# Designing a minibinder against a tail fiber assembly protein

## The target and its site

The target is a tail fiber assembly protein from Enterobacteriaceae, of a family that helps bacteriophage tail fibers fold and assemble. The sequence may be one domain of it.

Target sequence: MNQYKYSASRNLRYLITLLPEYSNQGALPVDMIDISDEMAKEFFDDKPPEKKIRIPGANDLPCWGNAPTSTTDSLVAQADAQRKILRARAESEISWRQGAVDEGIAKIEEVSLLSIWIKYRTLLMRVDTSLAPNIDWPEVPV

The binder is a 64-residue minibinder that starts from this design.

Starting design: MRRYTKEELREMLAKGDRRPFRKAPLPDPRFLELLQEAFHEVMREGDPEEARRARRVFRALVQQ

All structures and binding effects described here are computed predictions, not laboratory results.

The site combines a target strand, including Tyr4 and Leu12 to Leu15, with a target helix carrying Leu18, Glu21, Tyr22 and Gln25. It mixes greasy, aromatic and charged side chains. In the starting model, binder helix 2 covers the strand and reaches Leu18, while binder helix 3 sits on Glu21, Tyr22 and Gln25.

## Helices 2 and 3 over the target helix

What happens in trial 1 when the starting design takes R3K in a loop, E37L and F39Y in helix 2, and F58Y in helix 3? Together they are predicted to be strongly damaging, and the starting design remains the best design so far. Before the change, Glu37 forms a salt bridge with target Arg13, Phe39 packs on Leu18, and Phe58 packs on Tyr22 and Gln25. Afterwards the model finds no dependable placement for the binder. One likely factor is that leucine has no charge to offer Arg13.

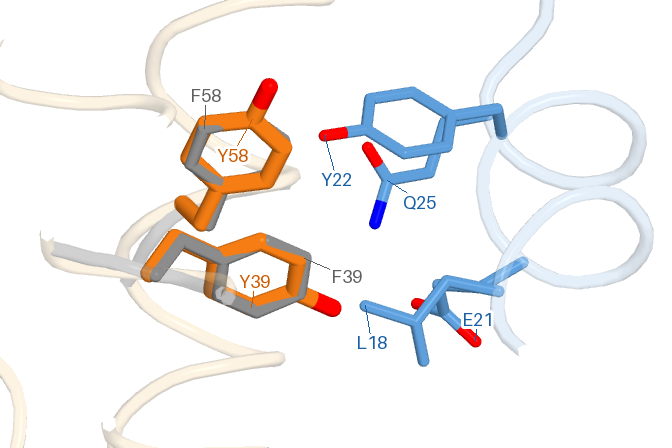
F39Y and F58Y on the earlier design's pose, near target Leu18, Glu21, Tyr22 and Gln25; old side chains are gray, new ones orange and target residues blue. In every panel, a dashed line is a polar contact in that particular model; the text goes by what most predictions agree on, which may be fewer bonds.

In trial 2, how does the same design respond to K23Y in the loop before helix 2, with R55H and F58I in helix 3? Predicted affinity falls sharply, so nothing is carried forward. Lys23 had paired with target Asp136, Arg55 with Glu21, and Phe58 had packed on Tyr22 and Gln25. The modelled position of the variant is too uncertain to show replacements. Histidine is a less dependable positive charge than arginine, which may weaken the pairing with Glu21.

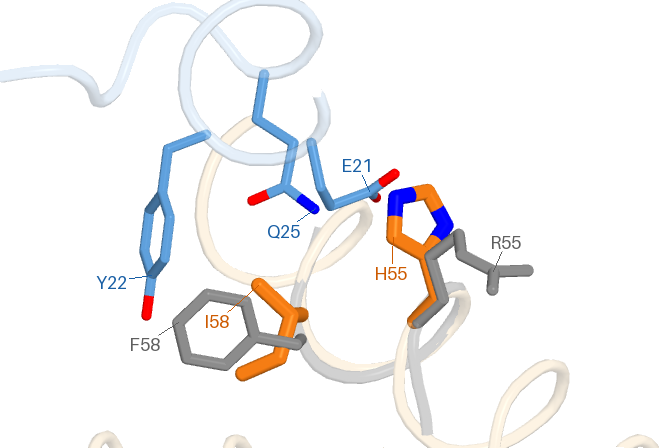
R55H and F58I on the earlier design's pose, near target Glu21, Tyr22 and Gln25.

Trial 3 combines P20A in a loop, F39R and H40D in helix 2, and R55M in helix 3. Can the interface absorb them? The set is expected to hurt badly, and the best design so far stays put. Phe39 had rested on Leu18, His40 had packed on Tyr14 and Leu15 and hydrogen-bonded to Tyr22, and Arg55 had paired with Glu21. No trustworthy pose replaces these contacts. A charged arginine is probably a poor substitute for phenylalanine against greasy Leu18.

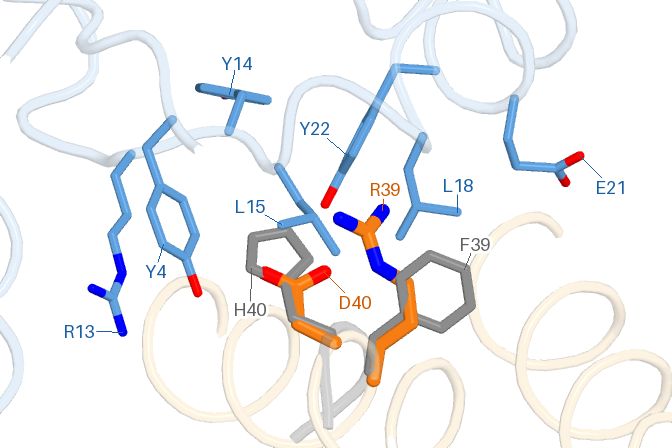
F39R and H40D on the earlier design's pose, near target Tyr4, Arg13, Tyr14, Leu15, Leu18, Glu21 and Tyr22.

What of E33F and H40Y in helix 2, joined by Q63A near the end of helix 3, in trial 4? This group is predicted to be damaging, though less severely than the earlier ones, and is not kept. Glu33 had formed a salt bridge with target Arg54 and packed on Leu12, His40 had touched Tyr14, Leu15 and Tyr22, and Gln63 had made only slight contact. With the variant's pose unresolved, the contacts do not show which mutation is responsible.

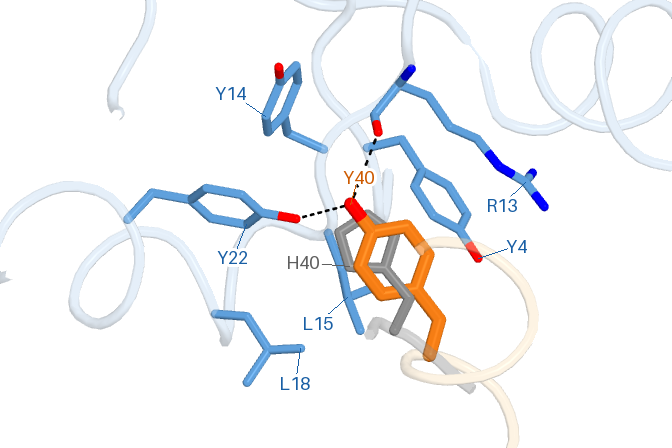
H40Y in helix 2, near target Tyr4, Arg13, Tyr14, Leu15, Leu18 and Tyr22.

## The start of helix 2 beside the target strand

Trial 5 places P29N and E33T in the first turns of helix 2 and V62I in helix 3. Do they help? They are predicted to be highly advantageous, and the result becomes the best design so far. Pro29 had no steady contact; Asn29 hydrogen-bonds to the backbone of target Asn11 and to Arg54, and packs on Leu12. Thr33 gives up the salt bridge with Arg54 for light contacts, while Ile62 now packs on Tyr22 and Gln25. The whole binder also shifts, bringing Leu32 onto Leu12. Asparagine's polar side chain plausibly suits this edge, but the three mutations cannot be separated.

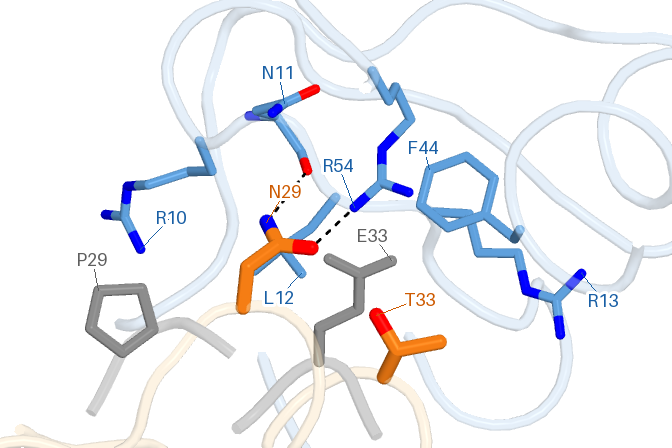
P29N and E33T at the start of helix 2, near target Arg10, Asn11, Leu12, Arg13, Phe44 and Arg54.

Starting from that design, trial 6 makes P25M in the loop, N29L and E37Q in helix 2, and F58N in helix 3. Is this a fair exchange? Predicted affinity drops greatly, and the mutations are dropped. Leu29 packs on target Asn11, Ile53 and Arg54 but loses the hydrogen bonds. Gln37 reaches Asp45 instead of holding Tyr4 and Arg13, and Asn58 hydrogen-bonds to Gln25 instead of packing on Glu21 and Tyr22. Met25 changes little. The likely cost is polarity lost at position 29, charge at 37 and aromatic surface at 58.

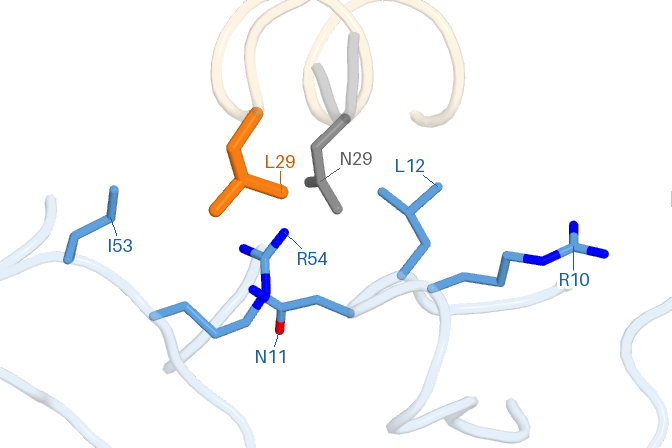
N29L at the start of helix 2, near target Arg10, Asn11, Leu12, Ile53 and Arg54.

## The loop, the middle of helix 2 and helix 3

How does the best design so far take R22K and P25W in the loop, with Q36A and E37L in helix 2, in trial 7? Badly: the combination is predicted to be very damaging and is set aside. Gln36 had been a hub, hydrogen-bonding to Tyr22 and to the backbone of Arg13 and Leu15 while packing on Tyr14, Leu15 and Leu18. Glu37 had held Tyr4 and Arg13, and Arg22 had packed on Val142. The variant has no settled pose. Alanine cannot make glutamine's side-chain hydrogen bonds, a probable part of the loss.

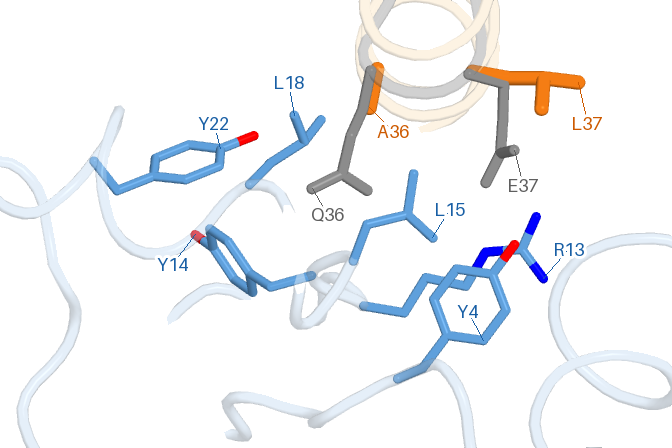
Q36A and E37L on the earlier design's pose, near target Tyr4, Arg13, Tyr14, Leu15, Leu18 and Tyr22.

Would R22T and K23F in the loop, H40R in helix 2 and R55T in helix 3 fare differently in trial 8? They are expected to hurt a great deal, leaving the best design so far unchanged. Arg22 had packed on Val142, Lys23 had lightly touched Glu139, His40 had packed on Leu15 and Leu18, and Arg55 had paired with Glu21. The model cannot place the variant reliably. Threonine carries no charge, so the pairing with Glu21 is probably missed.

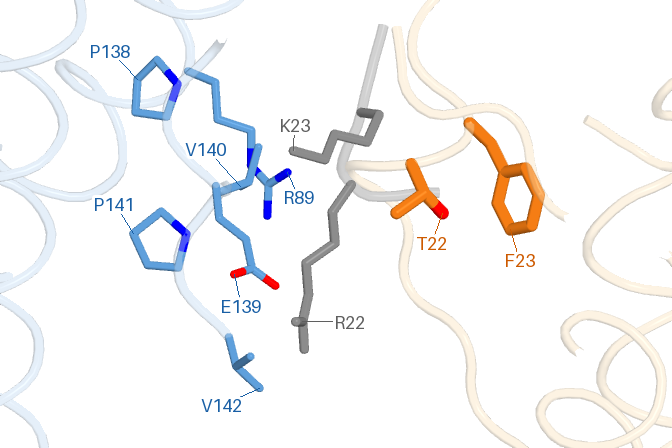
R22T and K23F on the earlier design's pose, near target Arg89, Pro138, Glu139, Val140, Pro141 and Val142.

In trial 9, A24D changes the loop, while R55K and F58T change helix 3. Does keeping a positive charge at position 55 protect the design? Not in this company: predicted affinity falls heavily, and the set is rejected. Arg55 had paired with and packed on Glu21, Phe58 had packed on Glu21 and Tyr22, and Ala24 had only grazed Gln82. No firm pose emerges. Small, polar threonine probably cannot replace the broad phenylalanine ring.

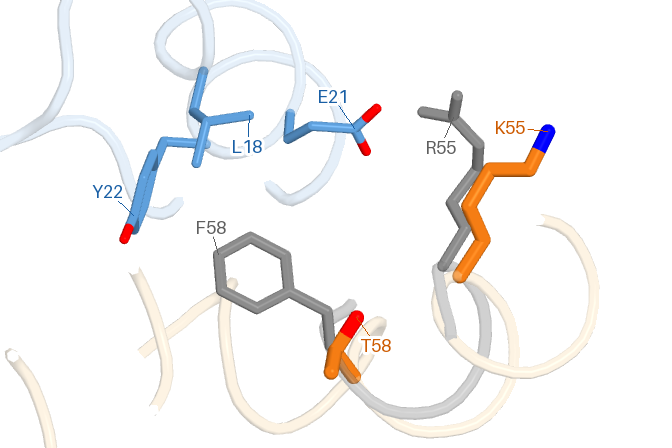
R55K and F58T on the earlier design's pose, near target Leu18, Glu21 and Tyr22.

## Charge, polarity and packing across both helices

What does trial 10 do with P25L in the loop, L32I in helix 2 and R59E in helix 3? It is predicted to weaken binding severely, and the best design so far stands. Leu25 gains packing on target Gln82 and Trp137, but Ile32 barely reaches Leu12, and Glu59 keeps only its packing on Gln25. The binder shifts, and Asn29 loses its contacts with Asn11, Leu12 and Arg54. A negative side chain at 59 cannot form a salt bridge with negative Glu21, a likely contributor.

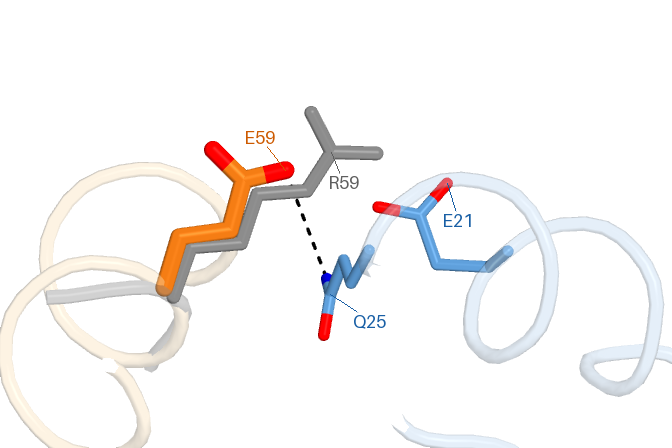
R59E, with the old binder laid onto the new pose, near target Glu21 and Gln25.

Trial 11 pairs P20A in a loop with H40R and R44E in helix 2. Which way does the balance tip? Hardly either way: the set is predicted to be tolerated, with affinity about the same, and is not carried forward. Positions 20 and 44 have no steady contact before or after. Arg40 keeps packing on Leu15 and gains a hydrogen bond to Gln3, but Gln36 loses packing on Tyr14 and Leu15 and its bond to Tyr22. These gains and losses may roughly cancel.

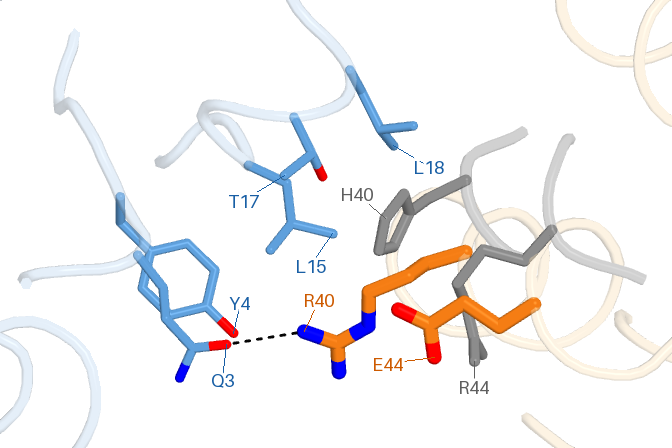
H40R and R44E in helix 2, near target Gln3, Tyr4, Leu15, Thr17 and Leu18.

Next, in trial 12, K23I alters the loop while Q36L and F39Y alter helix 2. Can greasier and more polar substitutions coexist here? The prediction is a large loss, so the previous design is retained. Gln36 had hydrogen-bonded to Tyr22 and to the backbone of Arg13 and Leu15; Phe39 had packed on Leu18 and Glu21; Lys23 had barely met Glu139. The variant's placement is unreliable. Leucine is similar in size to glutamine but cannot hydrogen-bond through its side chain, which may matter here.

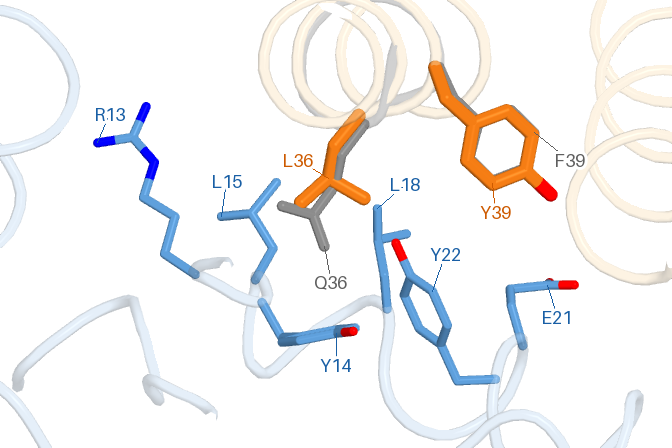
Q36L and F39Y on the earlier design's pose, near target Arg13, Tyr14, Leu15, Leu18, Glu21 and Tyr22.

If trial 13 brings L32Y into helix 2 and R59E and Q63L into helix 3, what follows? Strong damage is predicted, and none of the three is kept. Leu32 had packed on Leu12, Arg59 had paired with Glu21 and packed on Gln25, and Gln63 had hydrogen-bonded to Gln25. The model offers no credible new arrangement. Reversing the charge at 59 removes the attraction to Glu21, a plausible share of the harm.

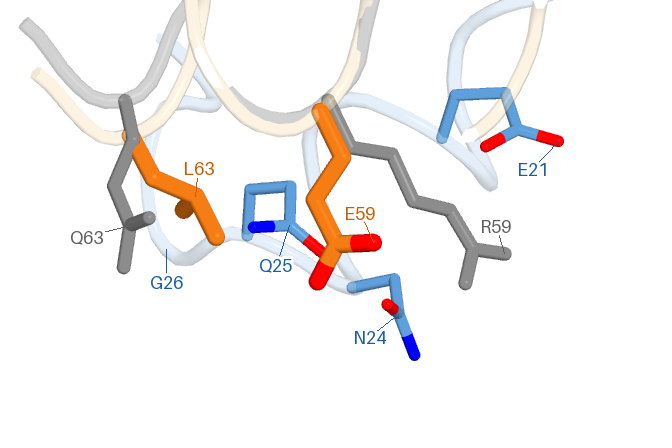
R59E and Q63L on the earlier design's pose, near target Glu21, Asn24, Gln25 and Gly26.

Are gentler-looking swaps safer? Trial 14 tests N29K, E37D and H40Y in helix 2 with F58L in helix 3. Predicted affinity again falls far, and the best design so far is unchanged. Asn29 had bonded to Asn11 and Arg54, Glu37 to Tyr4 and Arg13, His40 had packed on Leu15 and Leu18, and Phe58 on Glu21 and Tyr22. The variant's pose is not dependable. A positive lysine facing positive Arg54 is one likely problem.

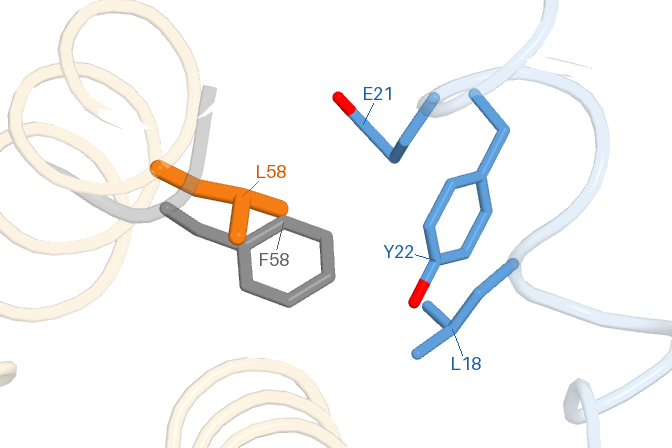
F58L on the earlier design's pose, near target Leu18, Glu21 and Tyr22.

## Positions 39 and 40, with the edges of the interface

Trial 15 joins A24G in the loop, F39M and H40R in helix 2, and Q63S in helix 3. What is the net effect? The group is predicted to be advantageous, a plain gain, and becomes the best design so far. Met39 still packs on Leu18 but not on Glu21. Arg40 hydrogen-bonds to Gln3 and Tyr4 while packing on Leu15, and Ser63 trades a hydrogen bond to Gln25 for packing. Phe58 adds contact with Leu18, though Gln36 loses some packing. Arginine's added polar reach may help, but no variant isolates it.

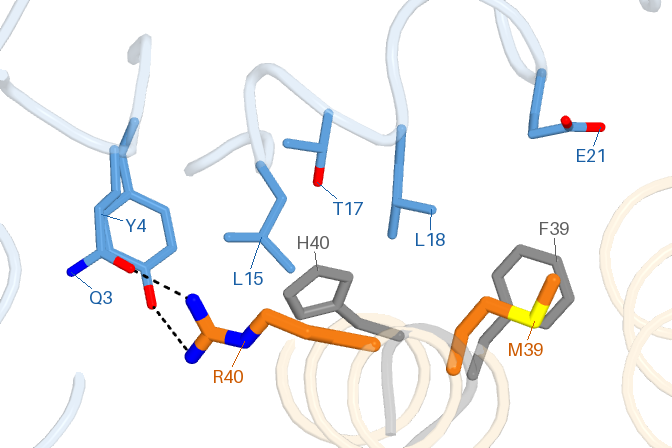
F39M and H40R in helix 2, near target Gln3, Tyr4, Leu15, Thr17, Leu18 and Glu21.

From this design, how does trial 16 fare with R22D in the loop, E37R and R40L in helix 2, and R59Y in helix 3? It is expected to hurt severely, and the mutations are discarded. Arg37 now sits near target Arg13 instead of pairing with it, Leu40 loses Gln3, Tyr4 and Leu15, and Tyr59 keeps a hydrogen bond to Glu21 but no salt bridge. The pose shifts, and Asn29 loses its hydrogen bonds. Like charges at 37 and Arg13 probably repel.

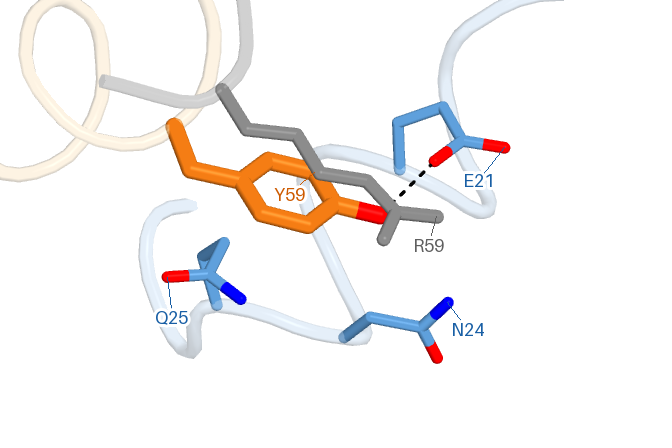
R59Y in helix 3, near target Glu21, Asn24 and Gln25.

Trial 17 turns to M1S at the start of the chain, R22D in the loop and R30A in helix 2. Does the interface notice? Scarcely: predicted affinity is about the same, and the best design so far is kept. Positions 1 and 30 touch nothing steadily before or after, and Arg22 gives up only a faint contact with Glu139. Asn29 exchanges its bond to Arg54 for one to the backbone of Arg10, plus packing on Leu12. Mutations away from the main contacts would be expected to matter little.

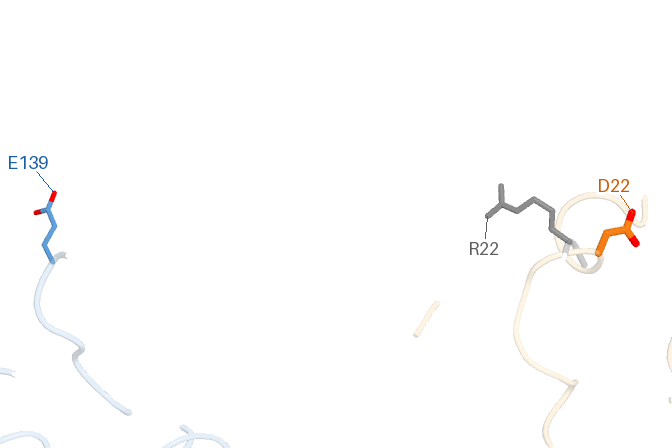
R22D in the loop, near target Glu139.

Finally, what does trial 18 predict for M1L at the chain start, K23P in the loop, and N29P and R40K in helix 2? A steep fall in affinity, so these changes are not adopted. Asn29 had bonded to the backbone of Asn11 and to Arg54, and Arg40 had held Gln3, Tyr4 and Leu15. The model loses a clear pose. Proline's side chain cannot hydrogen-bond as asparagine's does, a likely part of the cost.

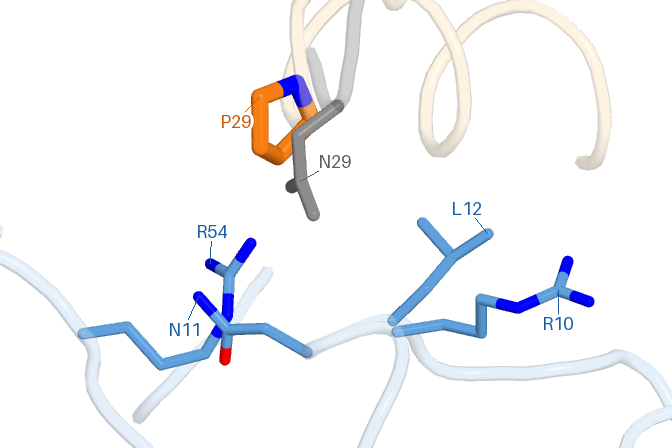
N29P on the earlier design's pose, near target Arg10, Asn11, Leu12 and Arg54.

The overall best is therefore the design from trial 15, predicted to bind far better than the start.

Final design: MRRYTKEELREMLAKGDRRPFRKGPLPDNRFLTLLQEAMREVMREGDPEEARRARRVFRALISQ

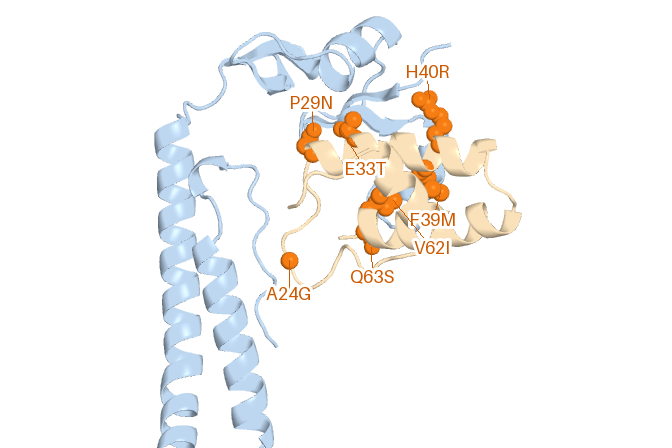
The whole final complex, with the target pale blue, the binder pale orange and the side chains that differ from the start shown as orange spheres.

## What this target wants from a binder

The predictions favor a helix 2 that is polar where it meets the target strand and greasy where it meets Leu12 and Leu18. Asparagine at 29 suits Asn11 and Arg54; leucine, lysine and proline there all appear in losing sets. Glutamine at 36 and glutamate at 37 look worth keeping, the latter for Arg13 and Tyr4. Leucine at 32 serves Leu12. Position 39 seems to want a nonpolar side chain, phenylalanine or methionine, rather than tyrosine or arginine. Arginine at 40 is accepted in two of its three appearances and belongs to the final design, but its own contribution is unproven.

On helix 3, the favored pattern is arginine at 55 and 59 to pair with Glu21, phenylalanine at 58 for Leu18 and Tyr22, and isoleucine at 62 for Tyr22 and Gln25. Every replacement tried at 55, 58 or 59 falls in a strongly damaging set. Small serine at 63 is compatible with the best result.

What to avoid, on these predictions, is positive charge facing Arg13 or Arg54, negative charge facing Glu21, and loss of the ring at 58. Positions 1, 20, 30 and 44 seem freer to vary. Most mutations are tested in groups, so these are preferences to test singly, not settled rules.